# Mutating a minibinder against a bacterial transcriptional activator domain

The target is a bacterial transcriptional activator domain-containing protein from Pseudonocardiaceae, and the sequence used here may be just one domain of it. The site of interest spans several helices and two loops, where nonpolar side chains lie among acidic and basic ones.

Target sequence: MRFTECSFDLKEFQEQAALGRSALAAGRYEDAARLLRAALRLWRGPALTGVSEHLAAAEAPRLEEARIAALESRIEADLALGRHAQLLPELTRLVRRHPLRERFRAQLMTTFSRCDRQADALVLYEEGRRMLADELGIDPGSLLREVRLAILTENR

Starting minibinder, 76 residues: GNRLLEFFEKTGNEHFAEALKNLYEAYEQGNLEKAALYAAYLYDNISDLPEEASDDEELEEFYEELFEEYRRLKSS

Backbone model:
Amino acid sequence: MRFTECSFDLKEFQEQAALGRSALAAGRYEDAARLLRAALRLWRGPALTGVSEHLAAAEAPRLEEARIAALESRIEADLALGRHAQLLPELTRLVRRHPLRERFRAQLMTTFSRCDRQADALVLYEEGRRMLADELGIDPGSLLREVRLAILTENR
Amino acid sequence: GNRLLEFFEKTGNEHFAEALKNLYEAYEQGNLEKAALYAAYLYDNISDLPEEASDDEELEEFYEELFEEYRRLKSS
Repeated sequence: MRFTECSFDLKEFQEQAALGRSALAAGRYEDAARLLRAALRLWRGPALTGVSEHLAAAEAPRLEEARIAALESRIEADLALGRHAQLLPELTRLVRRHPLRERFRAQLMTTFSRCDRQADALVLYEEGRRMLADELGIDPGSLLREVRLAILTENR
Repeated sequence: GNRLLEFFEKTGNEHFAEALKNLYEAYEQGNLEKAALYAAYLYDNISDLPEEASDDEELEEFYEELFEEYRRLKSS
């Protein structure tokens, strides 16, 4: 983003998000959550208005995927930090808006399970399995299946 | 095409392999609506790949091709 003096800087976003993902991979969850939140704050507010709309027409899907990937990583860090109760409303909205995105669904299932709502997590799995079967004719990936298995076999 | 399919099969990503095969079949049949559904699924879930795979130059070229195909299909 280099067409105006607006606040969004794609390079700054990419740098902060990469630092956050590196921290996440290293198990530095507090640093990861902080860095990824800072990166995601670059997408907020009127900084994207006007000029961003013109540039975004050519790059919008790529930029949106980058934002969503950073969001997934931030949620992963928050889950590792035990912030599951705070994540319920956000992840419910994200799954509703991105119903085919299996990682959000897996994260919401994990969140339900940590809130002692294992039955809700399993219902969420079946809704996802049915949607993938009905719309795409495929089975859920290993991420969803592994989370389901963990819920079924751990501390029931 | 075939390299990404082999990668998904070799790394145990059978759901991505199946979606990709269905994308190619739909595209060859001219069923752009169905091709768009498979492309959207792959695009929505491609970030779940291992970091080592995402650094592979050939896979990065595929990600860009899938992204361009997804954008093209979404705009039609």

None of these binders has been made or assayed, so every structure and outcome is computed. Each design mutates the incumbent, the best binder so far, and is compared with it. The first incumbent is the starting sequence, which the model cannot place on the target with confidence.

## Design 1: Asn45→Gln

Asn45→Gln gives a predicted loss. The mutation keeps an amide in the binder's third helix but extends it by a methylene group. Neither version docks convincingly, so contacts cannot explain the difference, and the starting sequence stays.

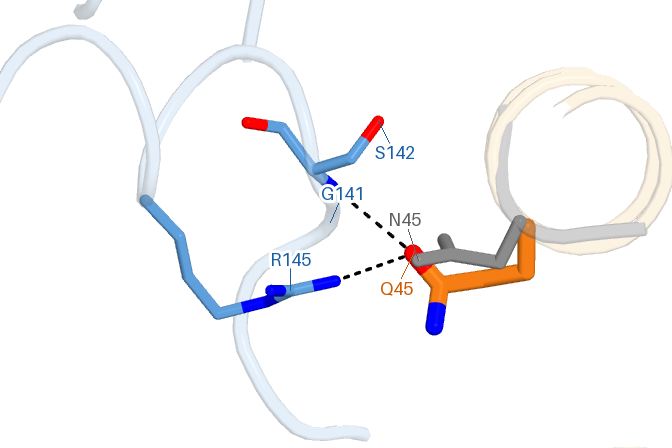
Asn45→Gln near target Gly141, Ser142 and Arg145, with the old binder laid onto the new pose, the old side chain in gray, the new one in orange and target residues in blue. In every panel, a dashed line is a polar contact in that particular model; only those that persist from model to model count as bonds in the text.

## Design 2: Asp44→Trp + Asn45→Phe

Asp44→Trp + Asn45→Phe is inferior by the score. Two small polar residues of the third helix become large aromatics. Such rings can bury much surface when they find a matching hollow, but here the placement remains uncertain, and the pair is dropped.

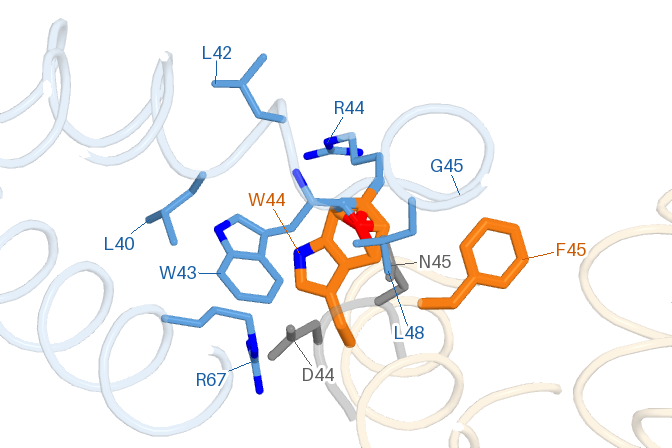
Asp44→Trp + Asn45→Phe near target Leu40, Leu42, Trp43, Arg44, Gly45, Leu48 and Arg67, with the old binder laid onto the new pose.

## Design 3: Asn22→Pro

With Asn22→Pro, the prediction is essentially unchanged. Proline lacks a backbone amide hydrogen and tends to strain helices, yet no net cost shows here in the second helix. It makes no lasting contact with the target and is not adopted.

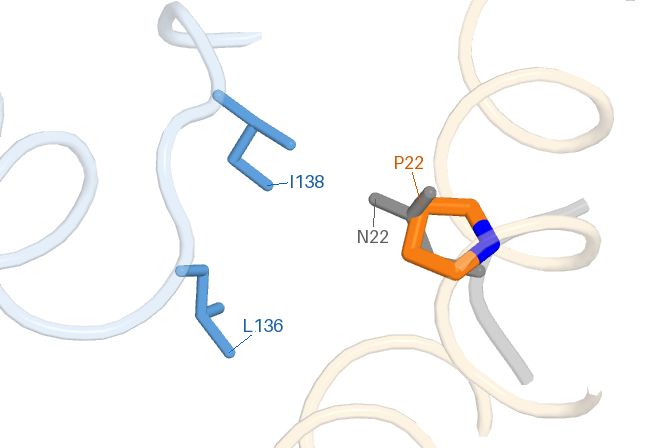
Asn22→Pro with target Leu136 and Ile138.

## Design 4: Ala19→Val

Ala19→Val brings a large predicted gain. Where the alanine version had no reliable placement, Val19 in the second helix rests against target Ile138. Valine's extra methyl groups plausibly fill space beside this nonpolar loop residue and help the binder settle into one orientation. This design becomes the incumbent.

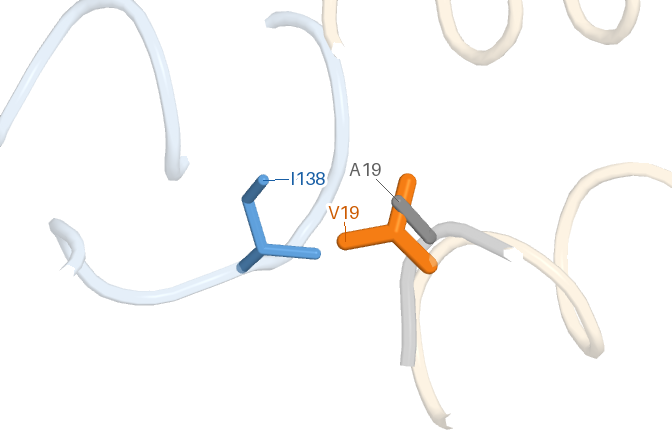
Ala19→Val with target Ile138.

## Design 5: Lys34→Gln + Tyr41→Met + Asp44→Glu + Asn45→Ser

The result of Lys34→Gln + Tyr41→Met + Asp44→Glu + Asn45→Ser is a large predicted loss, and the binder no longer has a dependable placement.

All four positions lie in the third helix. In the incumbent, Tyr41 lies against target Leu100, Glu102, Leu132, Leu136 and Ile138, and hydrogen-bonds to Glu102. Asp44 forms a salt bridge with target Arg101, Asn45 hydrogen-bonds to the backbone of target Leu100 and Glu102, and Lys34 only grazes target Glu135.

Methionine lacks the ring and hydroxyl, glutamate moves the charge outward, and serine may be too short to reach the backbone. Any of these could matter, but their shares cannot be separated. The incumbent stands.

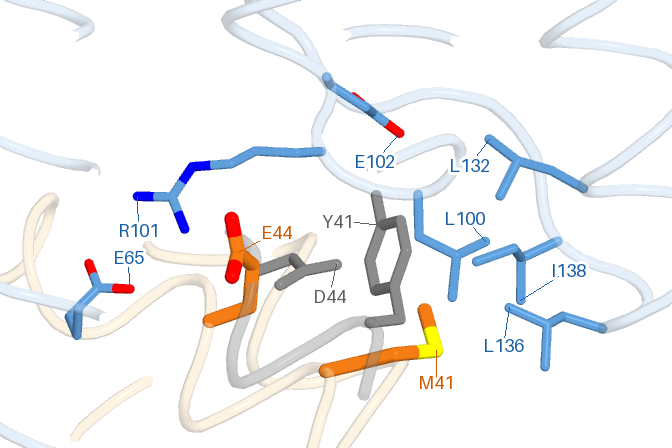
Tyr41→Met + Asp44→Glu, with the variant laid onto the earlier pose, near target Glu65, Leu100, Arg101, Glu102, Leu132, Leu136 and Ile138.

## Design 6: Leu32→Trp

Leu32→Trp is level with the incumbent by the score. Although it sits in the third helix, neither side chain holds a contact with the target, so the added bulk presumably has nothing there to bury. Leucine stays.

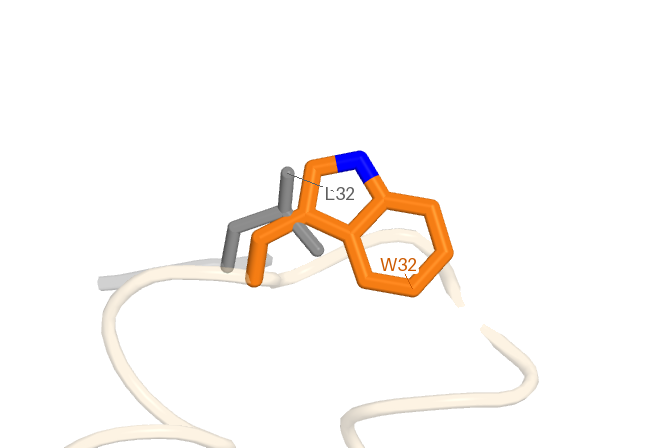
Leu32→Trp, with no target residue close enough to be drawn.

## Design 7: His15→Phe + Tyr41→Phe

A predicted loss follows from His15→Phe + Tyr41→Phe. In the second helix, Phe15 keeps the histidine's contact with target Gly141 and adds Pro140. Phe41 touches the same target residues as the tyrosine but, lacking a hydroxyl, cannot hydrogen-bond to Glu102. Leaving that carboxylate beside a ring with no donor is a plausible cause, though position 15 may also contribute. Both mutations are discarded.

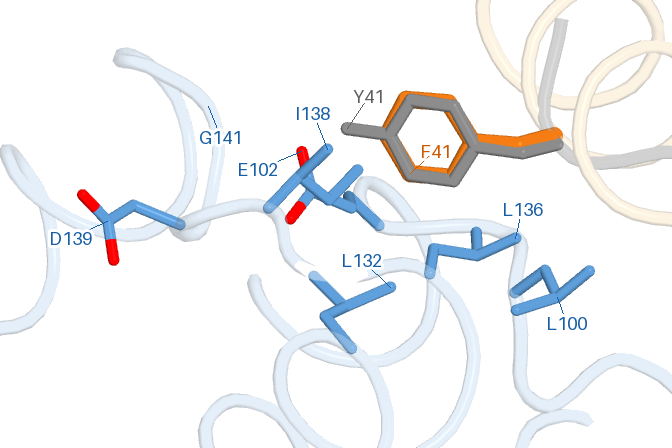
Tyr41→Phe with target Leu100, Glu102, Leu132, Leu136, Ile138, Asp139 and Gly141.

## Design 8: Glu33→Arg

Glu33→Arg makes no appreciable predicted difference. Reversing this charge in the third helix could suit the nearby target Glu135, but neither residue engages the target consistently. Elsewhere, binder Asp44 gains a hydrogen bond with target Arg101 that involves the backbone, without evident benefit. The incumbent is retained.

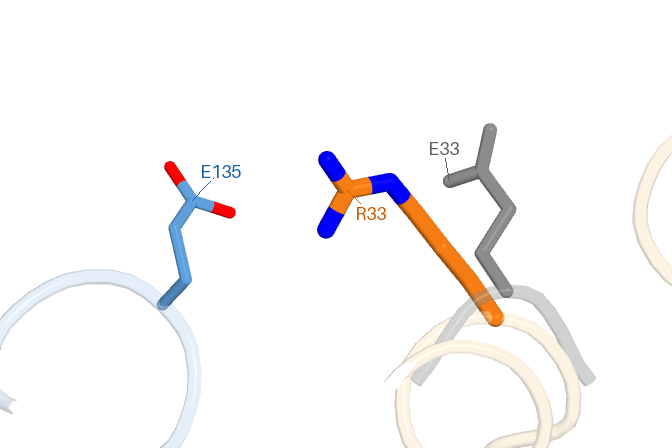
Glu33→Arg with target Glu135.

## Design 9: Asn22→Asp

By the score, Asn22→Asp is a tie. Amide and carboxylate alike merely brush target Ile138. Together with the earlier proline, this suggests that position 22 contributes little to the interface. Asparagine remains.

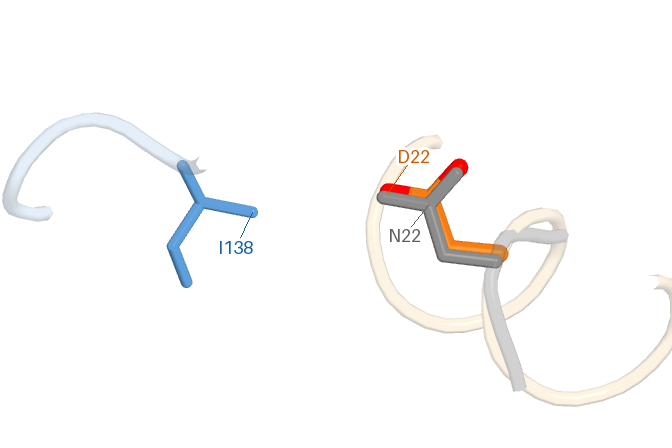
Asn22→Asp with target Ile138.

## Design 10: His15→Asn + Asn22→Ile + Ser47→Asn + Glu58→Val

His15→Asn + Asn22→Ile + Ser47→Asn + Glu58→Val proves inferior by the score. Asn15 trades packing on target Gly141 for a hydrogen bond to the backbone of Asp139. Ile22 still only skims target Ile138, loop position 47 swaps a faint contact with target Glu65 for one with Arg103, and position 58 in the fourth helix stays out of contact.

The binder also shifts. Its Tyr63 and Tyr70 meet target Arg62 and Glu64 respectively, while its Tyr43 loses a hydrogen bond to the backbone of target Pro61. The new contacts apparently do not compensate, but no single mutation can be blamed, and none is kept.

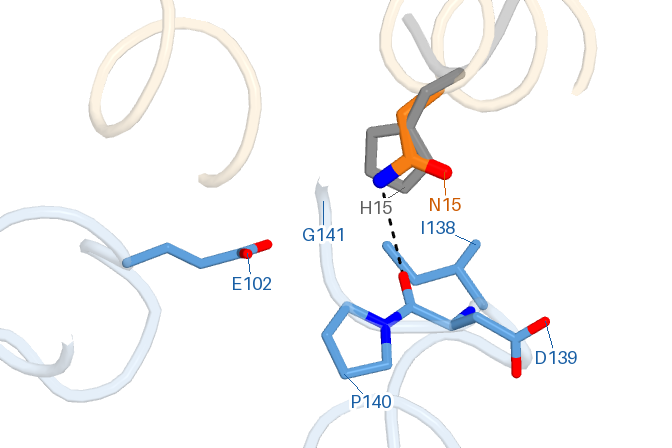
His15→Asn with target Glu102, Ile138, Asp139, Pro140 and Gly141.

## Design 11: Tyr38→Leu + Tyr63→Gln

Tyr38→Leu + Tyr63→Gln is superior by the score. In the third helix, Tyr38 lay against target Leu136 and hydrogen-bonded to its backbone. Leucine gives up that bond but touches both Leu136 and Ile138, and binder Lys34 now also leans on Leu136. In the fourth helix, Gln63 lightly touches target Glu65, where the tyrosine had no persistent contact.

A compact aliphatic side chain may fit this nonpolar patch better than a ring, although the credit belongs to the pair. Both enter the new incumbent.

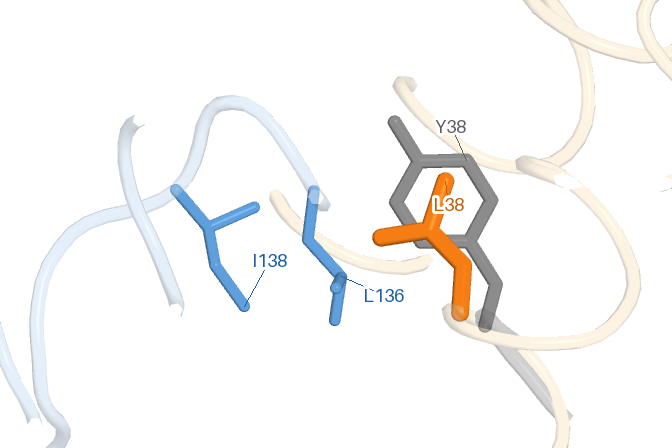
Tyr38→Leu with target Leu136 and Ile138.

## Design 12: Leu23→Met + Glu33→Arg + Tyr43→His + Phe67→Trp

For Leu23→Met + Glu33→Arg + Tyr43→His + Phe67→Trp, the outcome is a predicted gain. Arg33 now forms a salt bridge with target Glu135. In the third helix, Tyr43 only grazed target Pro61 and Glu65, whereas His43 packs against Glu65 and hydrogen-bonds to it. Trp67 in the fourth helix covers target Pro61, as phenylalanine did, and position 23 in the second helix remains out of contact.

The new polar pairings may outweigh the repulsion of binder Asp44, now close to target Glu65. Still, Glu33→Arg alone was neutral in an earlier background, and nothing here isolates any mutation. All four are carried forward.

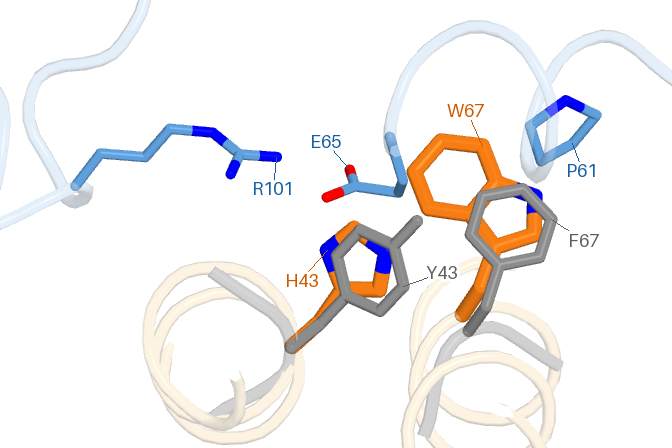
Tyr43→His + Phe67→Trp with target Pro61, Glu65 and Arg101.

## Design 13: Arg72→Glu

Arg72→Glu produces a predicted loss. This position in the binder's fourth helix has no stable target contact with either charge. Binder His43 loses its hydrogen bond to target Glu65, but that is an indirect change, and the contacts leave the result largely unexplained. Arginine is kept.

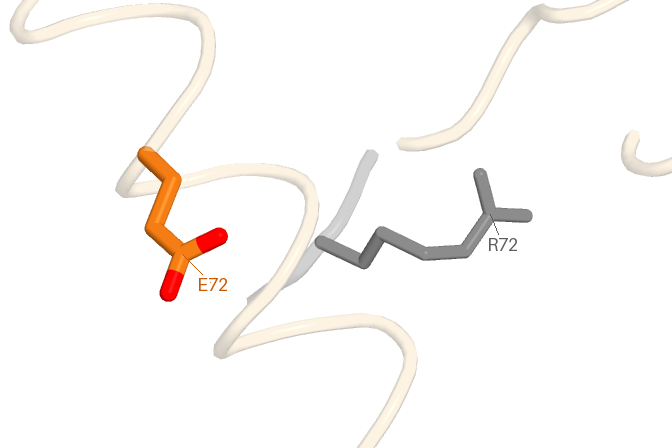
Arg72→Glu, with the old binder laid onto the new pose and no target residue close enough to be drawn.

## Design 14: Lys34→Arg

The prediction holds steady with Lys34→Arg. Both side chains rest on target Leu136, probably through their aliphatic stems. The salt bridge from binder Glu64 to target Arg62 disappears at no evident cost. The incumbent is unchanged.

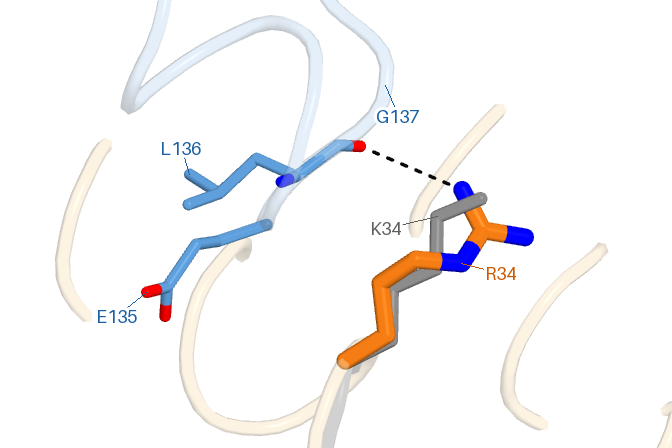
Lys34→Arg with target Glu135, Leu136 and Gly137.

## Design 15: Asp48→Leu

Asp48→Leu yields neither a predicted gain nor a loss. In a binder loop, Asp48 forms a salt bridge with target Arg103 but also sits near the like-charged target Glu72. Leucine removes both attraction and repulsion, and packs against target Arg103 and Leu143.

Elsewhere, binder His43 loses its bond and packing with target Glu65, while binder Asp44 escapes that same acid. These exchanges may roughly cancel, and aspartate stays.

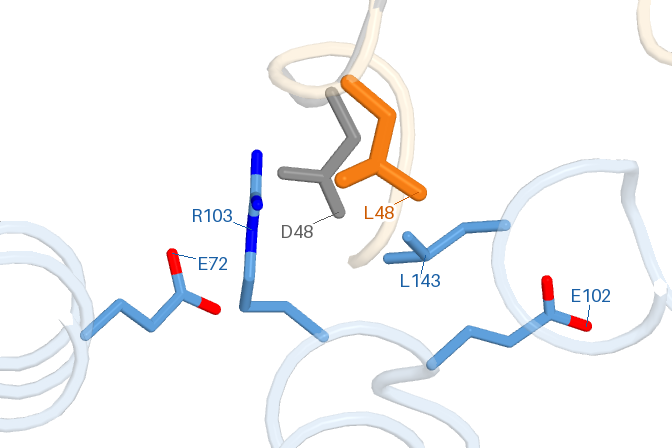
Asp48→Leu with target Glu72, Glu102, Arg103 and Leu143.

## Design 16: Glu64→Ser

Glu64→Ser scores about the same as the incumbent. The short, neutral serine in the fourth helix gives up the salt bridge to target Arg62, and binder His43 again loses its hydrogen bond to target Glu65. Neither interaction therefore seems essential. The mutation is not adopted.

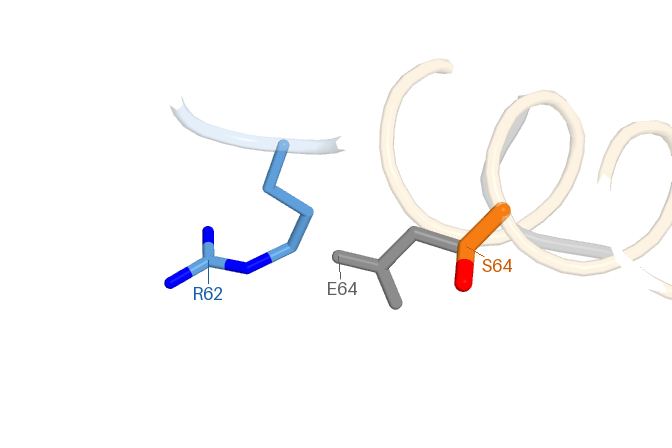
Glu64→Ser with target Arg62.

## The resulting binder

Design 12 is the best overall, with a large predicted gain over the start and a confidently modelled interface. It carries Ala19→Val + Leu23→Met + Glu33→Arg + Tyr38→Leu + Tyr43→His + Tyr63→Gln + Phe67→Trp.

Final sequence: GNRLLEFFEKTGNEHFAEVLKNMYEAYEQGNLRKAALLAAYLHDNISDLPEEASDDEELEEFQEELWEEYRRLKSS

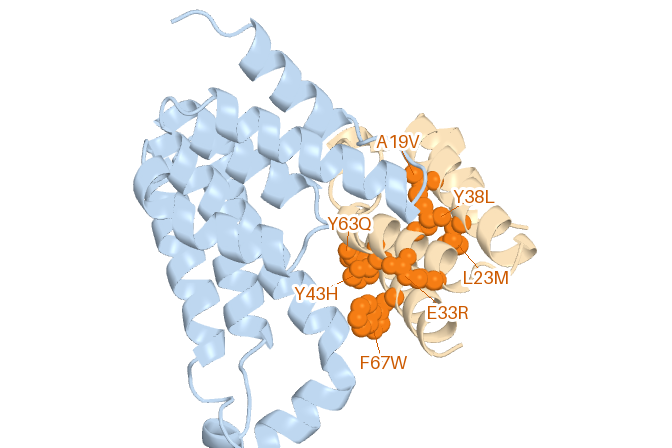
The whole final complex, with the target in pale blue, the binder in pale orange and side chains that differ from the start as orange spheres.

## What this target wants from a binder

The predictions favor aliphatic side chains against target Leu136 and Ile138, supplied by binder Val19, Leu37 and Leu38. Valine at 19 has the clearest support, since it gave a large predicted gain alone. Beside this patch, they favor Tyr41, whose ring covers nonpolar residues while its hydroxyl bonds to target Glu102. Binder Asp44 pairs with target Arg101, and Asn45 bonds to the neighboring target backbone.

Around that core, the favored design sets Arg33 against target Glu135, the hydrogen-bonding His43 and Gln63 against Glu65, Glu60 and Glu64 against Arg62, and aromatic Trp67 against Pro61. The individual value of these contacts is less certain, and binder positions 34, 48 and 64 each tolerate a substitute.

The predictions argue against replacing binder His15, Tyr41, Asp44 or Asn45, though that evidence comes mostly from combined mutations, and against an acid at binder position 72. Extra bulk away from the target, as at position 32, offers no predicted benefit.